Mutations in a nanobody directed at a tetratricopeptide repeat protein

A tryptophan lay amid nonpolar and charged side chains on the largely helical surface examined here. The target was a tetratricopeptide TPR_2 repeat protein from Verrucomicrobiota, and the binder was a 113-residue nanobody, numbered sequentially. All structures and effects were computed rather than measured by experiment.

Target sequence: MKPRHKPLDFPDIFYLMAAEGWVELGNPVEASLELEQFNREHRSHPDVLIVRWAIHADLKDWDACLQIAATLVKTAPRRCRGWLQYSISLHRLDRTQEAYNNLFKVAKKFPKEWAIPYNLACYCAQLGKTEEAWHWLEQACLVGIAKDVKRTAVTDPDLEPLWKQMGLEKA

Starting binder: DVQLVESGGGLVQPGGSLRLSCAASESILSLISVAWYRQGPGEQRELVAVIFILGITYYADSVKGRFTISRDNAKNMVYLLMSNLRPEDTAVYYCNRRNREPWGQGTQVTVSS

The predicted pose of the binder on its target:
């Protein structure tokens, strides 16, 4: 299977691996310091931004997450993950309608990504739009593997409004 | 926080293979790493394998070449494929992020004749 994007070259890949290691050890501050060793031109590399987002998400710094994801969607709009990270950042900032609107706009660009309709379902459920949430969850099941999508959904707090209906259909 | 639930353990003969599964309670796209640990009887819990958000992997020396960790974003799962199993691989296996509480119930792997 071929990667869709080129990986970082040496030595920057080593700095990125070190940053991921620091997060595994529960030290996102040291992870951030490790990433500051990159030269300025590489700080906007999509793989670096993906990791920076995750570091700040671990710190629950959702304003930083939003800025990082905004850069990622601007510089690498063909990467589905950036759009997902952008919508998640908005949702965590309690801007759930905006999260829905922005993710909805790109859903057709990534027709094989089950996480897009899955997150749209989460946002609809949190906005009180239960019927639309079911529609999006069904789309996630069609795009992904229905058993695996449903397994994830019955434990996801954002989909709690749908859990009783899921139990009646088959947990 | 994300909950990780292990499954796929069982009884297997030496030399056999087994695939463990790690199910996440929400999308794994936000997890920077997921790791497998194991704890044998009377032993300390030890790291077995790690997969990072970008797909880079790490293996303990005792399992290198025999175990493969993988991430399947389409299934929202992390797997540990264990091949050429030995009696010393007998343990409760856990998947976890950042080696921290809470730990799941784990899944028992028993390698015995």
């Amino acid at each position: 299977m071929k990667p869709r994007h080129k990986p970082l070259d040496f030595p920057d890949i080593f700095y990125l691996m070190a940053a991921e290691g620091w997060v595994e050890l529960g030290n996102p501050v040291e992870a951030s310091l490790e990433l500051e060793q990159f030269n300025r031109e590489h700080r906007s590399h999509p793989d670096v931004l993906i990791v920076r987002w995750a570091i700040h998400a671990d710190l629950k710094d959702w304003d930083a997450c939003l800025q990082i994801a905004a850069t990622l969607v601007k510089t690498a709009p063909r990467r589905c993950r950036g759009w997902l990270q952008y919508s998640i950042s908005l949702h965590r900032l309690d801007r759930t309608q905006e999260a829905y609107n922005n993710l909805f706009k790109v859903a057709k660009k990534f027709p094989k990504e089950w996480a897009i309709p899955y997150n749209l379902a989460c946002y609809c459920a949190q906005l009180g739009k239960t019927e639309e949430a079911w529609h999006w969850l069904e789309q996630a099941c069609l795009v992904g593997i229905a058993k695996d999508v449903k397994r994830t959904a019955v434990t996801d707090p954002d989909l709690e409004p749908l859990w009783k209906q899921m139990g009646l259909e088959k947990a | 926080d994300v909950q990780l639930v292990e499954s796929g353990g069982g009884l297997v003969q030496p030399g056999g293979s087994l695939r463990l599964s790690c199910a996440a309670s929400e999308s794994i796209l936000s997890l920077i790493s997921v790791a497998w640990y194991r704890q044998g009887p009377g032993e300390q819990r030890e790291l077995v394998a790690v997969i990072f958000i970008l797909g880079i992997t790490y293996y303990a020396d005792s399992v290198k070449g025999r175990f493969t960790i993988s991430r399947d974003n389409a299934k929202n799962m992390v797997y540990l494929l264990m091949s050429n199993l030995r009696p010393e691989d007998t343990a409760v296996y856990y998947c976890n992020r950042r080696n921290r509480e809470p730990w799941g119930q784990g899944t028992q792997v028993t390698v015995s004749s």

The binder initially met the target through all three CDR loops and part of its framework. Each mutant was made from the current lead and compared with it. Mutated positions below belong to the binder, and their contact partners to the target.

The first mutant changed leucine 31 to phenylalanine, isoleucine 32 to phenylalanine and serine 33 to glycine in CDR1. Leu31 had no stable contact, Ile32 touched Glu20, Val23 and Ala54, and Ser33 grazed Glu24. Following these mutations, predicted binding was enhanced, and all were kept. Phe31 lay against Arg81, Leu84, Gln85 and Ile88, and Phe32 against Trp53, Ala54 and Ala57. The rings may have covered more nonpolar surface, although the individual effects were not separated.

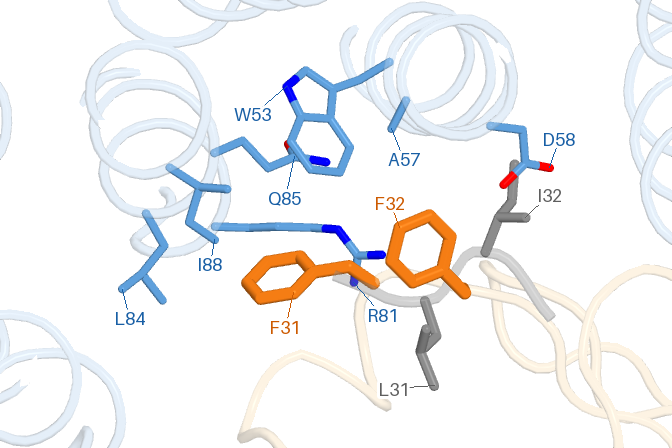
Leucine 31 and isoleucine 32 to phenylalanine near target Trp53, Arg81 and Ile88, with the old binder superposed, old side chains gray, new ones orange and target residues blue. Throughout, dashed lines are the polar contacts of just the one model drawn; the text goes by what most predictions agree on, which may be fewer bonds.

Serine 27 to methionine was combined with valine 34 to lysine in CDR1. Ser27 touched Trp114 and Tyr118, while Val34 brushed Glu24. This mutant was expected to bind more strongly and became the current lead. Met27 added Ala115 to the serine's partners, and Lys34 found no stable contact. Flexible, nonpolar methionine plausibly suited the aromatic patch, but neither mutation was tested alone.

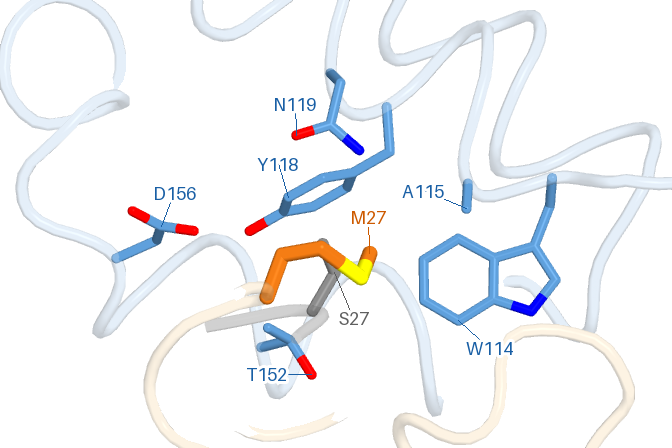
Serine 27 to methionine near target Trp114, Ala115 and Tyr118.

Phenylalanine 31 to isoleucine was paired with arginine 98 to threonine in CDR3. Phe31 contacted Trp53, Arg81, Leu84, Gln85 and Ile88, and Arg98 contacted Glu24. The computed verdict was weaker binding. Ile31 retained only Trp53 and a backbone hydrogen bond to Arg81, while Thr98 still touched Glu24. Either altered packing or the loss of positive charge near an acidic surface could have been responsible.

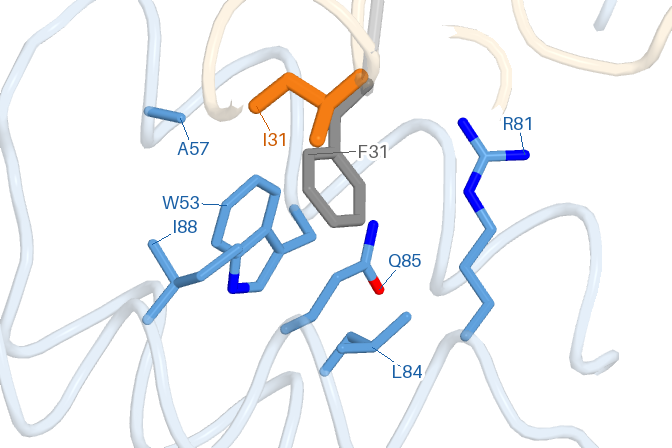
Phenylalanine 31 to isoleucine near target Trp53, Arg81 and Ile88.

Isoleucine 28 to leucine altered a CDR1 residue resting on Trp53 and Trp62. With this mutation, modelled binding stayed flat, and the current lead was retained. Leu28 touched the same tryptophans, suggesting that either isomer could supply the nonpolar contact.

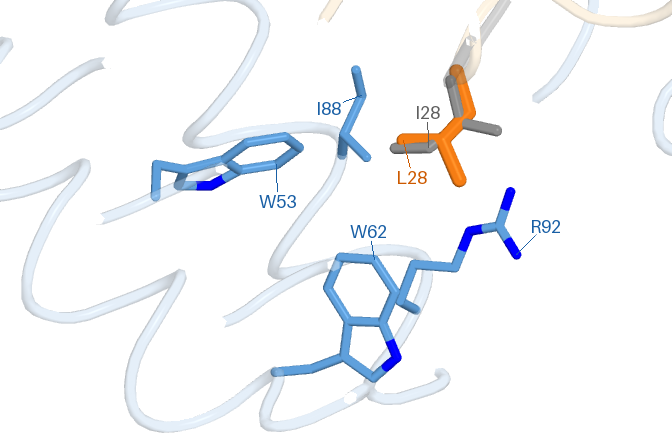
Isoleucine 28 to leucine near target Trp53 and Trp62.

Glutamate 26 to tyrosine in CDR1 accompanied isoleucine 53 to leucine in CDR2. Glu26 formed a salt bridge with Arg92 and touched Pro157; Ile53 packed against Glu20 and Val51, with a backbone hydrogen bond to the former. The prediction was much looser binding. Tyr26 lay on Asp156 and Pro157, and Leu53 on Ile50 and Val51. Losing the salt bridge, the hydrogen bond or both may have been costly.

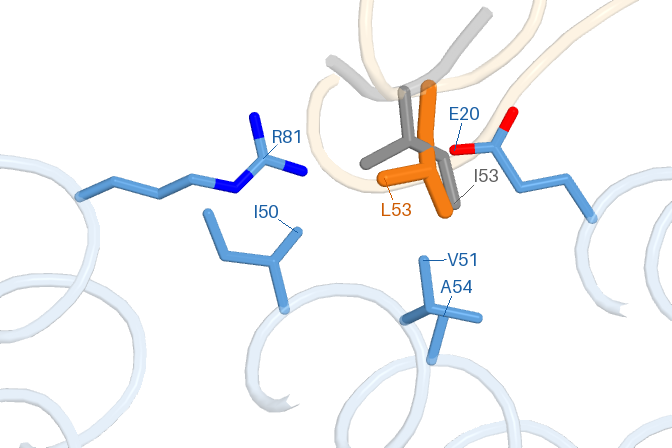
Isoleucine 53 to leucine near target Glu20, Ile50 and Val51.

Isoleucine 56 to lysine replaced a CDR2 residue touching Ile13 and Met17. Following this mutation, computed binding was enhanced, and it was carried forward. Lys56 kept only Met17, while the backbone of binder Gly33 gained a hydrogen bond to Glu24. Positive charge may have suited this acidic region, although the lysine formed no salt bridge.

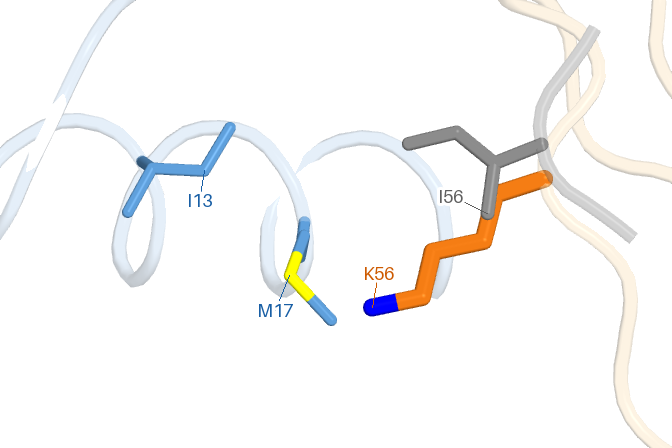
Isoleucine 56 to lysine near target Ile13 and Met17.

The next mutant combined phenylalanine 52 to isoleucine and leucine 54 to phenylalanine in CDR2 with arginine 97 to tryptophan in CDR3. Phe52 touched Glu20 and Glu24, Leu54 nestled among Leu16, Glu20, Asp47, Ile50 and Val51, and Arg97 paired with Asp58. Much weaker binding than the current lead's was expected. No reliable pose emerged; crowding at binder position 54 and removal of the salt bridge were possible causes.

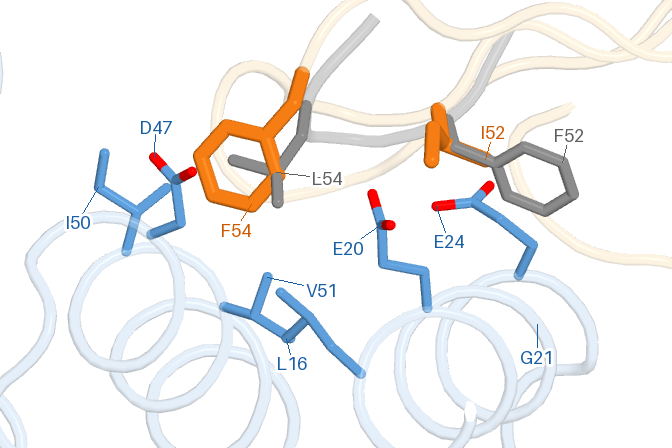
Leucine 54 to phenylalanine and phenylalanine 52 to isoleucine, placed on the earlier pose near target Leu16, Glu20 and Val51.

Phenylalanine 32 to isoleucine restored the starting residue where the ring touched Ala54 and Asp58. The predicted result was far worse, with no dependable placement of the binder. This single mutation suggested that the current lead relied on the broad ring to fill space over the target's small alanine.

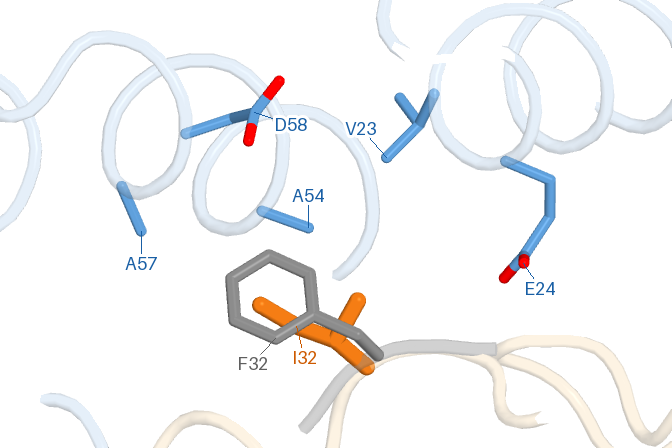
Phenylalanine 32 to isoleucine near target Ala54, Ala57 and Asp58.

Methionine 27 to leucine was joined by phenylalanine 31 to proline. Met27 contacted Trp114, Ala115 and Tyr118, while Phe31 occupied the patch around Trp53 and hydrogen-bonded to Arg81 through its backbone. With both applied, modelled binding fell steeply, and the pose was uncertain. Proline, which restricts the backbone and lacks an amide hydrogen, may have distorted CDR1, though leucine could also have contributed.

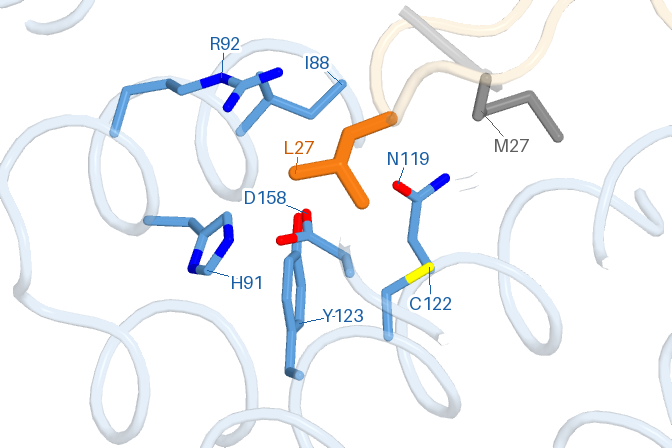
Methionine 27 to leucine near target Arg92, Asn119 and Tyr123.

Another mutant carried isoleucine 53 to aspartate, lysine 56 to methionine and arginine 97 to valine. Ile53 touched Val23 and Val51 and bonded to Glu20, Lys56 touched Met17, and Arg97 paired with Asp58. Far looser binding was predicted, without a credible complex. Each mutation made the binder more negative, which presumably suited this acidic face poorly.

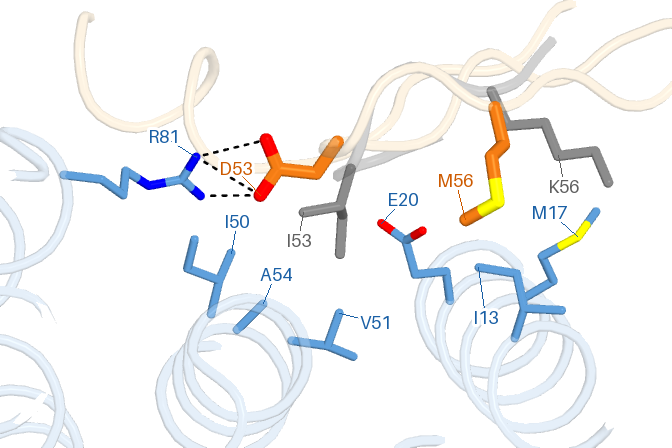
Isoleucine 53 to aspartate and lysine 56 to methionine near target Met17, Glu20 and Val51.

Phenylalanine 31 to tryptophan enlarged the ring lying against Trp53, Arg81, Leu84, Gln85 and Ile88. Following this mutation, predicted binding was greatly reduced. Trp31 lost Trp53, Gln85 and the backbone hydrogen bond to Arg81, suggesting that the indole was too bulky to seat properly.

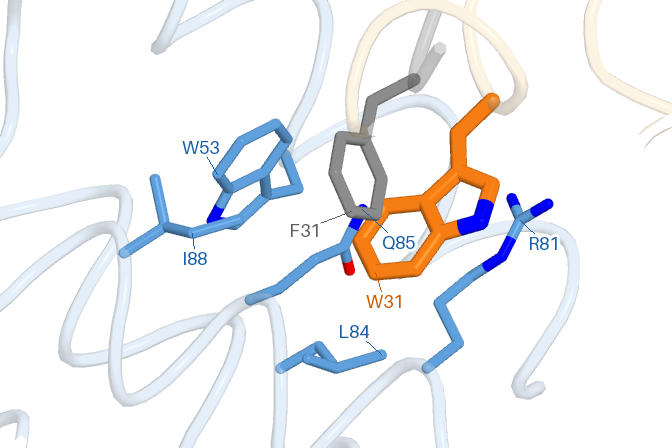
Phenylalanine 31 to tryptophan near target Trp53, Arg81 and Leu84.

Glycine 33 to tyrosine, lysine 34 to arginine and phenylalanine 52 to histidine were introduced together. All three original residues met Glu24: Gly33 by a backbone hydrogen bond, Lys34 only marginally, and Phe52 while also touching Glu20. This mutant was expected to bind far more weakly. No trustworthy pose was obtained, so crowding around Glu24 remained a conjecture.

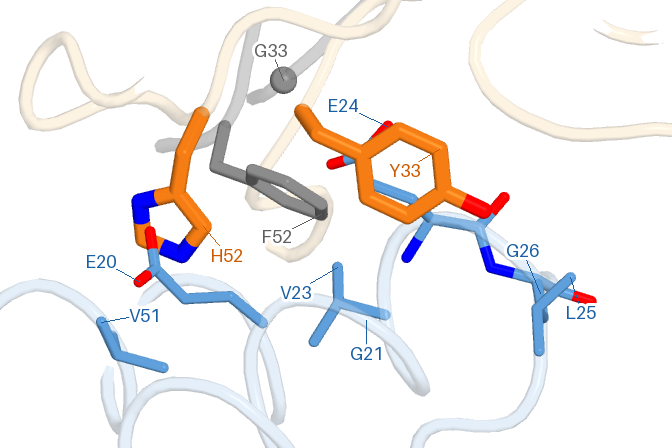
Phenylalanine 52 to histidine and glycine 33 to tyrosine, placed on the earlier pose near target Glu20, Val23 and Glu24.

Glutamate 26 to tryptophan was combined with isoleucine 28 to glycine and isoleucine 53 to tyrosine. Glu26 paired with Arg92 and lay near Asp156 and Pro157, Ile28 touched Trp62, and Ile53 met Glu20, Val23 and Val51. The computed outcome was much poorer binding, and the binder could not be placed reliably. Lost charge pairing, lost packing and added bulk were all plausible causes.

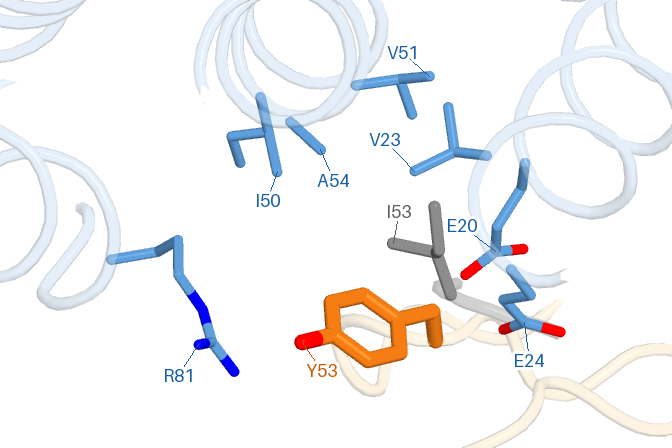
Isoleucine 53 to tyrosine near target Glu20, Val23 and Val51.

Glycine 33 to tyrosine was then made alone, at the residue whose backbone bonded to Glu24. With this mutation, modelled binding dropped sharply. Tyr33 touched Val23, but the hydrogen bond disappeared, as did binder Phe52's contact with Glu24. The ring probably prevented close approach to this helix.

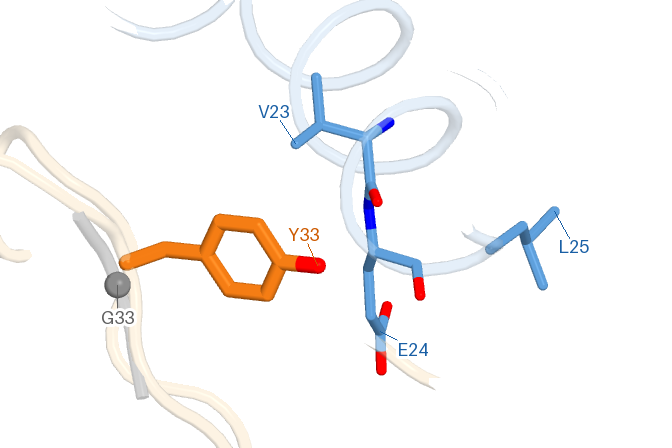
Glycine 33 to tyrosine near target Val23, Glu24 and Leu25.

Isoleucine 53 to phenylalanine changed the residue that touched Val23 and Val51 and bonded to Glu20. The prediction was markedly looser binding. Phe53 kept these partners and added Ile50 and Ala54, so its own contacts did not explain the result. Binder Arg98 lost its backbone hydrogen bond to Glu24, perhaps because the ring displaced the nanobody.

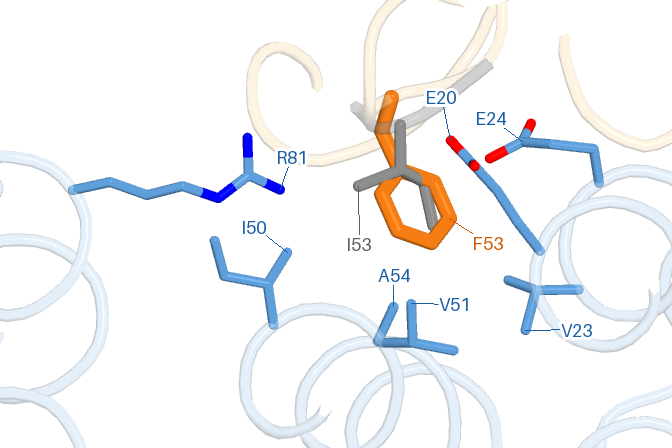
Isoleucine 53 to phenylalanine near target Glu20, Ile50 and Ala54.

Phenylalanine 32 to isoleucine was revisited alongside arginine 98 to valine. Phe32 touched Ala54 and Asp58, while Arg98 touched Gly26, formed a salt bridge with Asp58 and bonded to the Glu24 backbone. Following these mutations, computed binding was greatly reduced, with no reliable pose. Ile32 alone had done the same, so the valine's effect could not be judged.

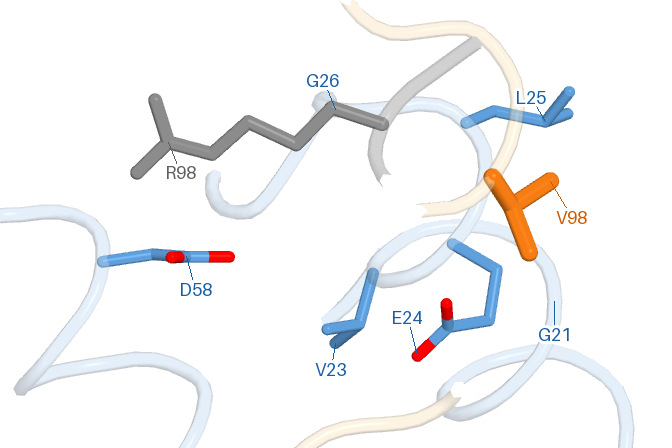
Arginine 98 to valine, placed on the earlier pose near target Glu24, Gly26 and Asp58.

Phenylalanine 31 to leucine returned the starting residue to the patch formed by Trp53, Arg81, Leu84, Gln85 and Ile88. This mutant was expected to bind more strongly and became the current lead. Leu31 kept only Trp53 and Arg81, including the backbone hydrogen bond, while binder Ile28 gained Ile88 and binder Phe32 gained Trp53. A smaller side chain may have let its neighbors settle, and the first mutant's gain probably owed more to its other mutations.

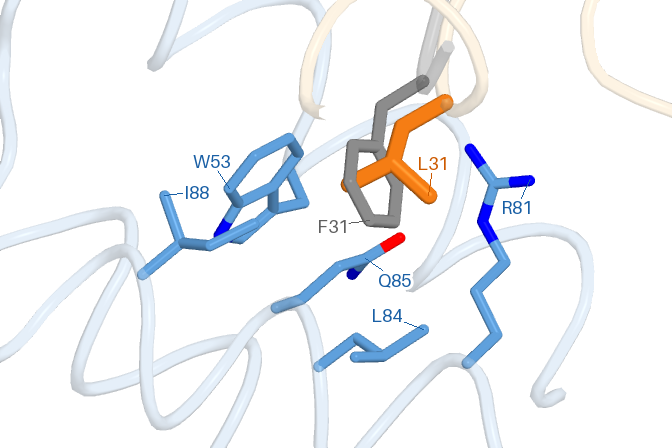
Phenylalanine 31 to leucine near target Trp53, Arg81 and Ile88.

This design was the best overall, with a confidently modelled interface and far better predicted binding than the start. Its new residues were Met27, Phe32, Gly33, Lys34 and Lys56.

Final binder: DVQLVESGGGLVQPGGSLRLSCAASEMILSLFGKAWYRQGPGEQRELVAVIFILGKTYYADSVKGRFTISRDNAKNMVYLLMSNLRPEDTAVYYCNRRNREPWGQGTQVTVSS

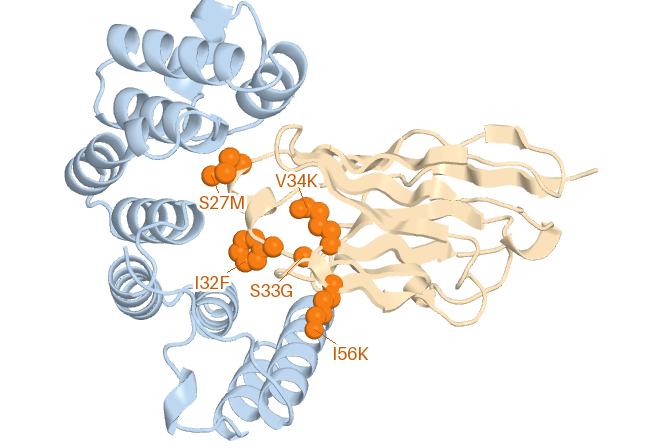
The final complex, with the target pale blue, the binder pale orange and side chains differing from the start as orange spheres.

The predictions favored a closely fitted, nonpolar CDR1: phenylalanine at binder position 32 over target Trp53, Ala54 and Ala57, leucine at 31 beside target Arg81, and glycine at 33 against target Glu24. Position 28 accepted isoleucine or leucine. Methionine at 27, on target Trp114 and Tyr118, was supported only in combination. In CDR2, the predictions favored isoleucine at 53 and lysine at 56. Binder Phe52 and Leu54 around target Glu20, Arg97 and Arg98 at target Asp58, and Glu26 appeared worth retaining, although none was varied alone. Framework residues 23, 25, 73 and 75 to 77 supplied further, untested contacts around target Trp114, Arg151 and Thr155. The clearest changes to avoid were tryptophan at 31, isoleucine at 32, tyrosine at 33 and phenylalanine at 53, since predicted binding appeared to depend more on fit than on added bulk.